Scientist: What surface of the target does this binder cover?

Colleague: A mostly helical patch of YrbL, a PhoP regulatory network protein from Gammaproteobacteria. It offers the 72-residue minibinder aromatic and aliphatic side chains, an aspartate and several basic residues. All structures here are models, and the binding effects are predicted from them, not measured.

Scientist: Here is the target: MYRLVSANEIAHGNDRAIFRHPERPGCCIKVPRFPERGSQQNEREKVYFENLLRRGMVDWRHVPAYYGTVATDQGEGLVFDLISDADGQVSSTIRQYRQRDETAWLETQAFSDELQRLYLYLRDNWIVPSDINDRNIVCQRLADGTQRLWLIDGVSNPDFMPLANIWPWFARQKIDRRMKRFFTKLTASGLLPEAEREELLRSVQ

And the starting binder: GPYIMTEDEKAKMHIIVEEYLAQGRELDDLIAYYEKALQDPDMSDEERRILRALIAFLKVESFKDKIRRGAQ

Binder Tyr34 hydrogen-bonds to the backbone of target Asp159 and touches Leu163. Binder Glu47 meets target Trp169, Phe170 and Gln173 and pairs with Arg177. Is Tyr34Phe with Glu47Pro an improvement or a regression?

Colleague: A predicted regression, with no reliable placement of the binder. Phenylalanine lacks the hydrogen-bonding hydroxyl, while proline removes a charge and may distort the third helix. Either could be responsible.

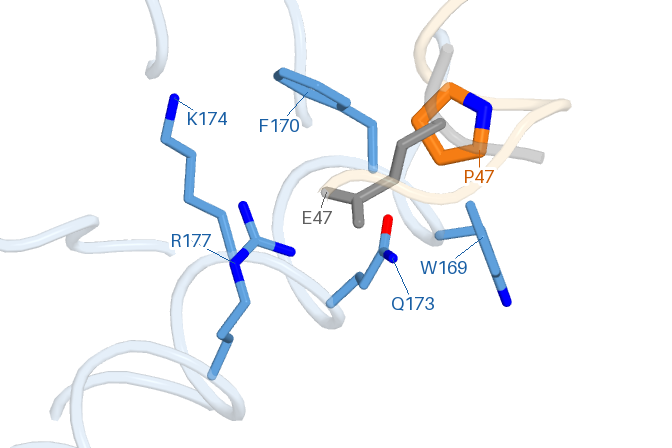
Glu47Pro, with the old side chain gray, the new one orange, and target residues including Trp169, Phe170 and Arg177 blue. The close-ups each come from a single predicted structure, whose polar contacts are dashed; the text goes by what most predictions agree on, which may be fewer bonds.

Scientist: Leu30, in the binder's second helix, rests against target Asp159. Does Leu30Tyr leave affinity intact?

Colleague: Yes, predicted affinity is about the same, so the start remains the running best. Tyrosine only grazes target Pro158 and Phe160, and binder Glu47 loses touch with target Trp169. The ring seems to add little.

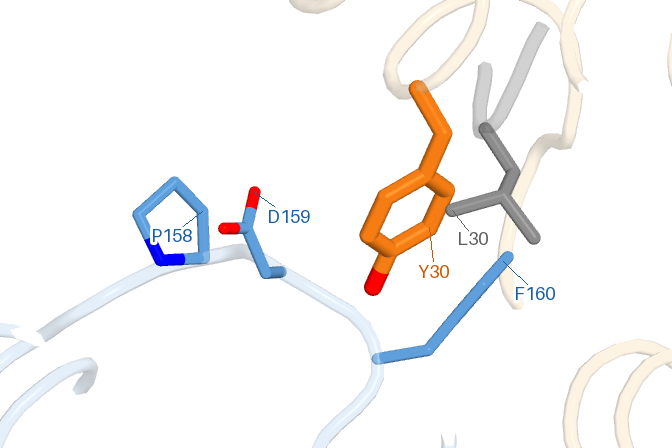
Leu30Tyr beside target Pro158, Asp159 and Phe160.

Scientist: Tyr20, in the binder's first helix, just brushes target Asp159. Does Tyr20Lys improve or worsen binding?

Colleague: Neither; it looks neutral in the model and is not kept. The lysine and binder Ile16 both reach target Met161, while binder Glu47 leaves target Trp169, perhaps an even trade.

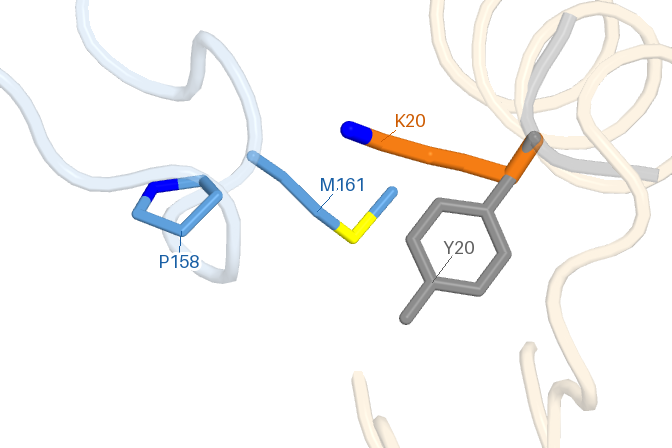
Tyr20Lys near target Pro158 and Met161, with the old binder laid onto the new pose.

Scientist: Binder Asp40, in a loop, forms salt bridges with target Arg177 and Arg181, and binder Glu47 shares Arg177. Does Asp40Lys with Glu47Asp disrupt association?

Colleague: Yes, predicted association is severely disrupted, and no dependable pose emerges. Lysine may repel the arginines, and the shorter aspartate may fall short of its partners, but their effects cannot be separated.

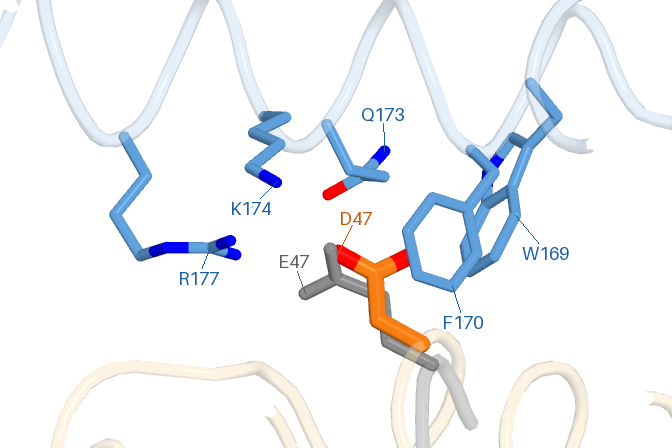
Glu47Asp laid onto the earlier design's pose, near target Trp169, Phe170, Gln173 and Arg177.

Scientist: The binder's loop residue Arg25 makes a salt bridge with target Asp159. Is Arg25Lys a help, a hindrance or neither?

Colleague: Neither, by prediction, so arginine stays. Lysine finds no lasting partner on the target, which suggests that this bridge is dispensable.

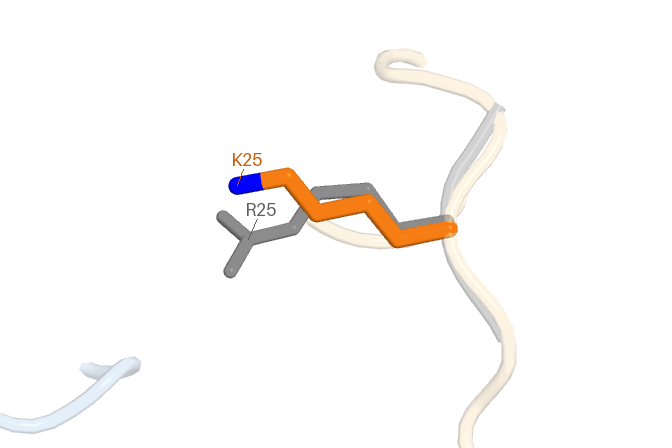
Arg25Lys, with the old binder laid onto the new pose and no target residue close enough to draw.

Scientist: Near Asp40 and its arginine partners, binder Met43 skims target Phe170 and Arg177. How does Asp40Trp with Met43Tyr compare with the running best?

Colleague: It is predicted to perform on par, and neither change is kept. Trp40 lies against target Lys174, while Tyr43 hydrogen-bonds to that lysine and contacts Phe170 and Arg177. Binder Asp42 also gains a bridge to Arg177. Together these may offset the lost Asp40 bridges.

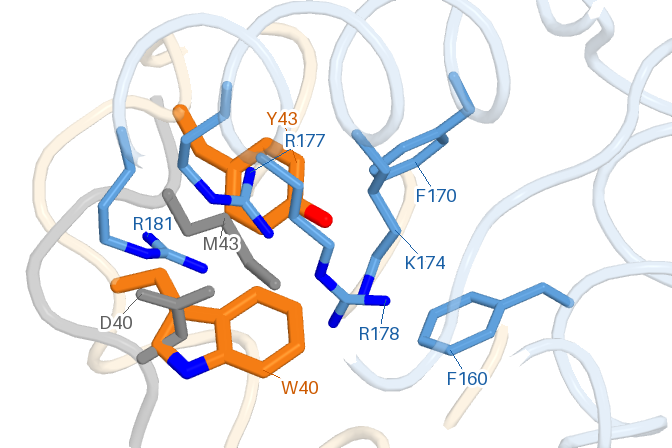
Asp40Trp and Met43Tyr among target residues including Phe170, Lys174, Arg177 and Arg181.

Scientist: Back to binder Tyr20 and its faint contact with target Asp159. Does Tyr20Arg leave affinity unchanged?

Colleague: No, predicted affinity actually increases, making this the running best. Arg20 forms a salt bridge with Asp159, and binder Tyr33 gains a hydrogen bond to target Lys174. Since lysine here is neutral in effect, arginine's reach and forked tip probably matter beyond its charge.

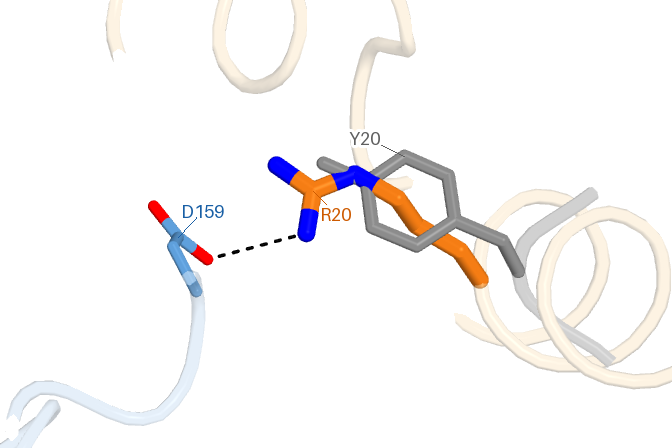
Tyr20Arg beside target Asp159.

Scientist: With Arg20 carried forward, take Glu46, in the binder's third helix, which leans on target Trp169. Does Glu46Asp improve or worsen binding?

Colleague: Neither, the model suggests, and glutamate stays. The shorter aspartate hardly reaches Trp169, so that contact probably contributes little.

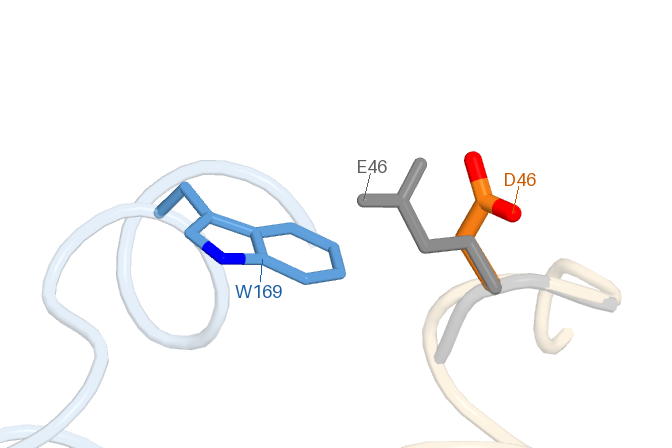
Glu46Asp beside target Trp169.

Scientist: Binder Phe63, further along that helix, has no persistent target contact. Does Phe63Tyr disrupt association?

Colleague: No, modelled association is unaffected, and the running best stands. Tyrosine also stays clear of the target, presumably leaving its hydroxyl nothing to add.

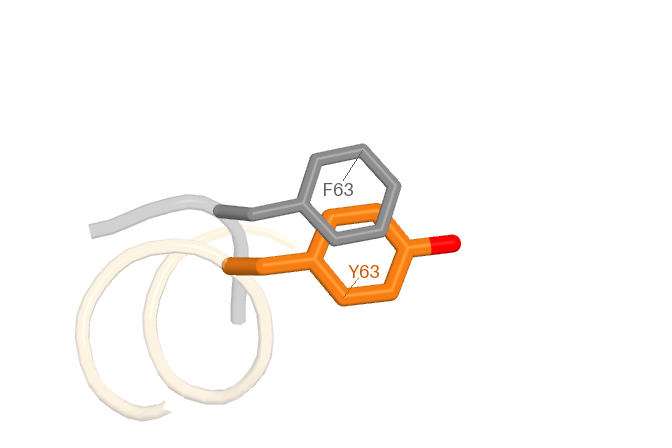
Phe63Tyr, with no target residue near enough to draw.

Scientist: The binder's loop residue Asp42 pairs with target Arg181. What is your verdict on Asp42Trp?

Colleague: A large predicted hindrance. Tryptophan gives up the salt bridge and only brushes target Arg177. Binder Tyr3 also loses its packing against target Trp167, and binder Tyr33 its bond to target Lys174. A small acid seems much better suited to these arginines than a bulky ring.

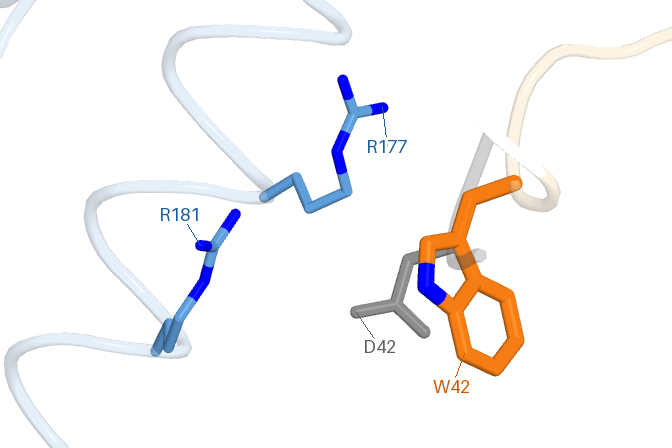
Asp42Trp near target Arg177 and Arg181.

Scientist: Tyr33, in the binder's second helix, touches target Asn157, Asp159 and Phe160 and bonds to Lys174. Binder Glu46 still meets target Trp169. Is Tyr33His with Glu46Tyr an improvement or a regression?

Colleague: A regression in predicted binding. His33 keeps Phe160 and hydrogen-bonds to Asn157 but loses Asp159 and Lys174, while Tyr46 retains Trp169. Binder Lys12 and Met13 gain contacts, whereas binder Ile16 and Ile50 lose target Ile166 and Trp169, respectively. The smaller ring at 33 may cover its site less well, though either change could shift the packing.

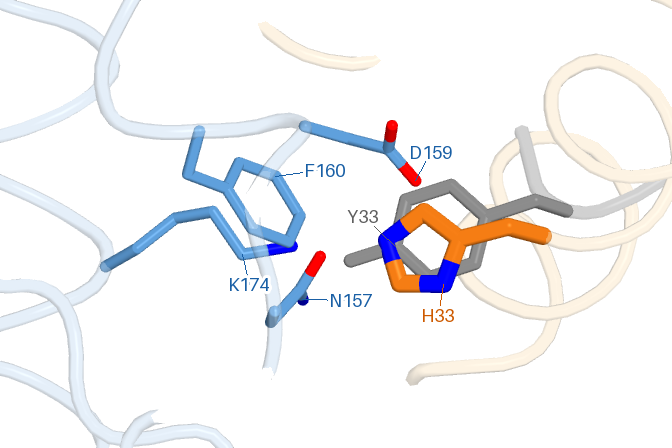
Tyr33His among target Asn157, Asp159, Phe160 and Lys174.

Scientist: Ile50, in the binder's third helix, sits against target Trp167, Trp169 and Phe170. Does Ile50Val leave affinity unchanged?

Colleague: No, computed affinity rises, and Val50 joins Arg20 in the running best. Valine touches the same rings, and binder Asp40 gains a bridge to target Arg178. A smaller hydrophobic side chain may settle more comfortably, but the local contacts do not explain the gain.

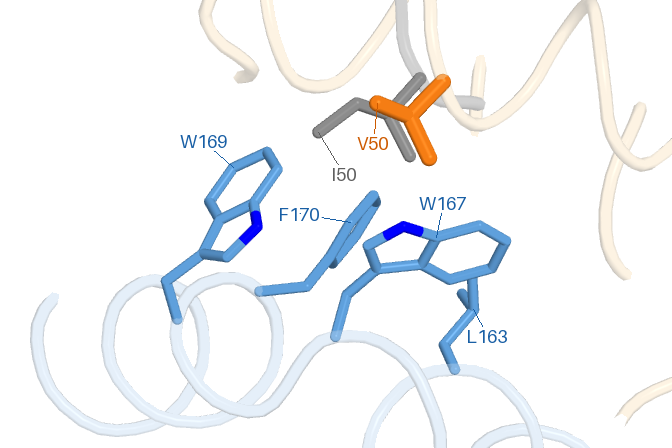
Ile50Val among target Leu163, Trp167, Trp169 and Phe170.

Scientist: Ile16, in the binder's first helix, contacts target Pro162 and Ile166, while binder Tyr33 covers target Asn157, Asp159 and Phe160. Does Ile16Gly with Tyr33Glu disrupt association?

Colleague: Yes, badly, according to the prediction, which leaves the binder's position uncertain. Glycine removes a hydrophobic side chain and may loosen the helix, while glutamate puts negative charge near Asp159. Both could contribute.

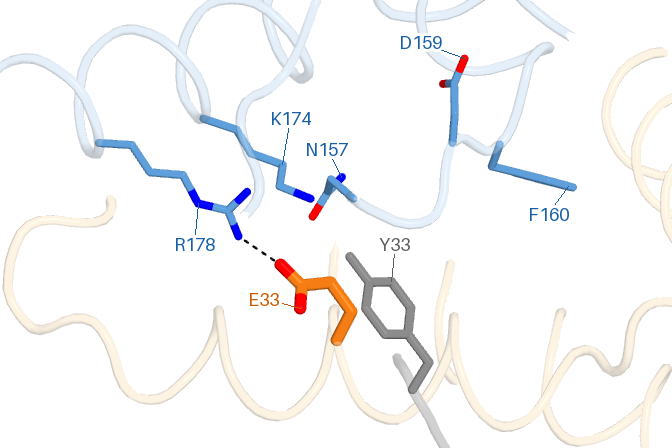
Tyr33Glu with target Asn157, Asp159, Phe160, Lys174 and Arg178.

Scientist: Binder Tyr34 bonds to the backbone of target Asp159 and touches Leu163, while binder Asp42 meets target Arg177 and bridges to Arg181. Is Tyr34Arg with Asp42Tyr a help or a hindrance?

Colleague: A major predicted hindrance, with no trustworthy pose to inspect. Losing the acid may hurt, as Asp42Trp suggests, but the share owed to Tyr34Arg is unknown.

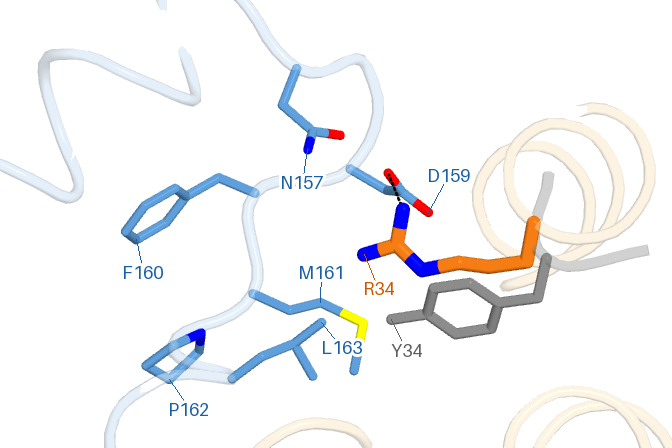
Tyr34Arg near target residues including Asp159, Phe160 and Leu163.

Scientist: Glu19, in the binder's first helix, has no regular target partner, unlike Tyr33 on its patch around target Phe160. How does Glu19Ala with Tyr33Gln compare with the running best?

Colleague: It is a predicted regression. Ala19 remains out of contact, and Gln33 hydrogen-bonds to target Asp159 and keeps Phe160 but loses Asn157. Binder Met13 and Tyr34 gain packing, while binder Asp40 and Val50 lose target Arg178 and Phe170, respectively. The missing ring is the likelier cause, although this variant does not isolate it.

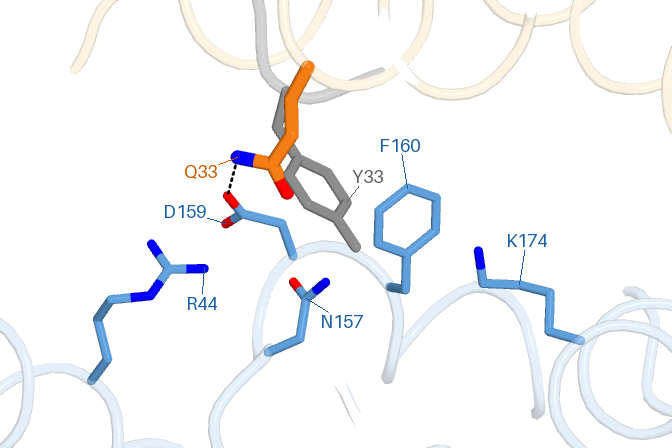
Tyr33Gln near target residues including Asn157, Asp159 and Phe160.

Scientist: Ala37, in the binder's second helix, makes no consistent target contact, and Leu54, in its third, grazes target Leu163 and Trp167. Does Ala37Val with Leu54Val leave affinity unchanged?

Colleague: No, predicted affinity increases, and both are kept. Val37 lightly touches target Lys174, and Val54 nestles against Leu163 and Trp167. Binder Met13 and Met43 gain packing with target Trp167 and Phe170, respectively. The hydrophobic surfaces may fit more closely, though neither change can take sole credit.

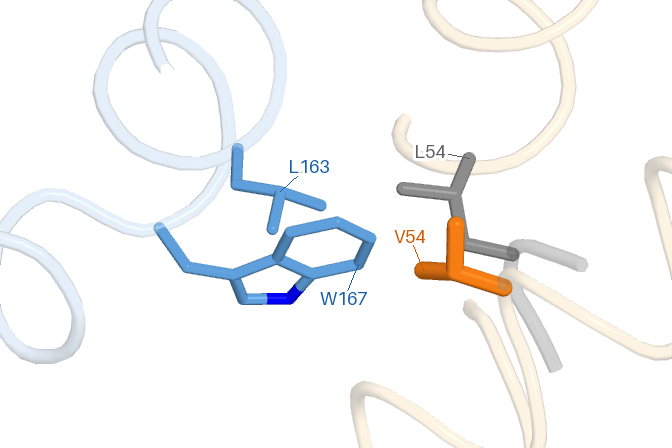
Leu54Val beside target Leu163 and Trp167.

Scientist: Which design is best overall?

Colleague: The one carrying Tyr20Arg, Ala37Val, Ile50Val and Leu54Val. It is predicted to bind far better than the start, with a confidently modelled interface.

Its sequence is: GPYIMTEDEKAKMHIIVEERLAQGRELDDLIAYYEKVLQDPDMSDEERRVLRAVIAFLKVESFKDKIRRGAQ

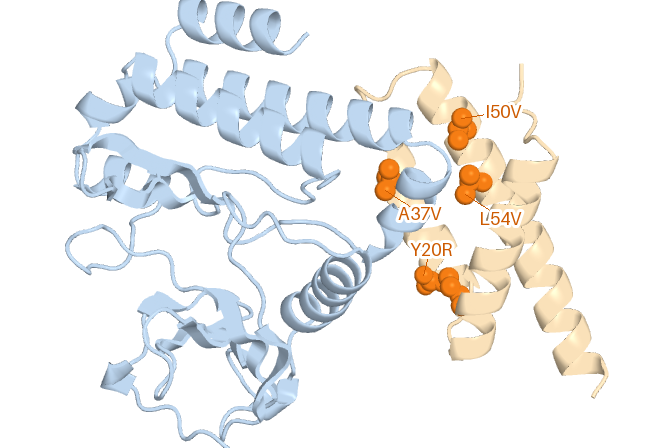
The final complex, with the target pale blue, the binder pale orange and side chains that differ from the start as orange spheres.

Scientist: So what does this target want from a binder?

Colleague: The predictions favor a hydrophobic center flanked by matched charges. Target Leu163, Trp167, Trp169 and Phe170 suit compact valines at binder positions 50 and 54, the latter supported only alongside Val37. Binder Met13 and Ile16 cover target Ile166.

On one flank, target Asp159 favors arginine over lysine or tyrosine at binder position 20, with binder Tyr33 and Tyr34 close by. On the other, target Arg177 and Arg181 suit the binder's acids, most clearly Asp42 and probably Glu47.

Avoid a bulky aromatic at binder position 42. Paired changes also caution against replacing Tyr33 or Tyr34, and against glycine at 16, lysine at 40, and proline or aspartate at 47. Conservative swaps at 25, 46 and 63 make little predicted difference.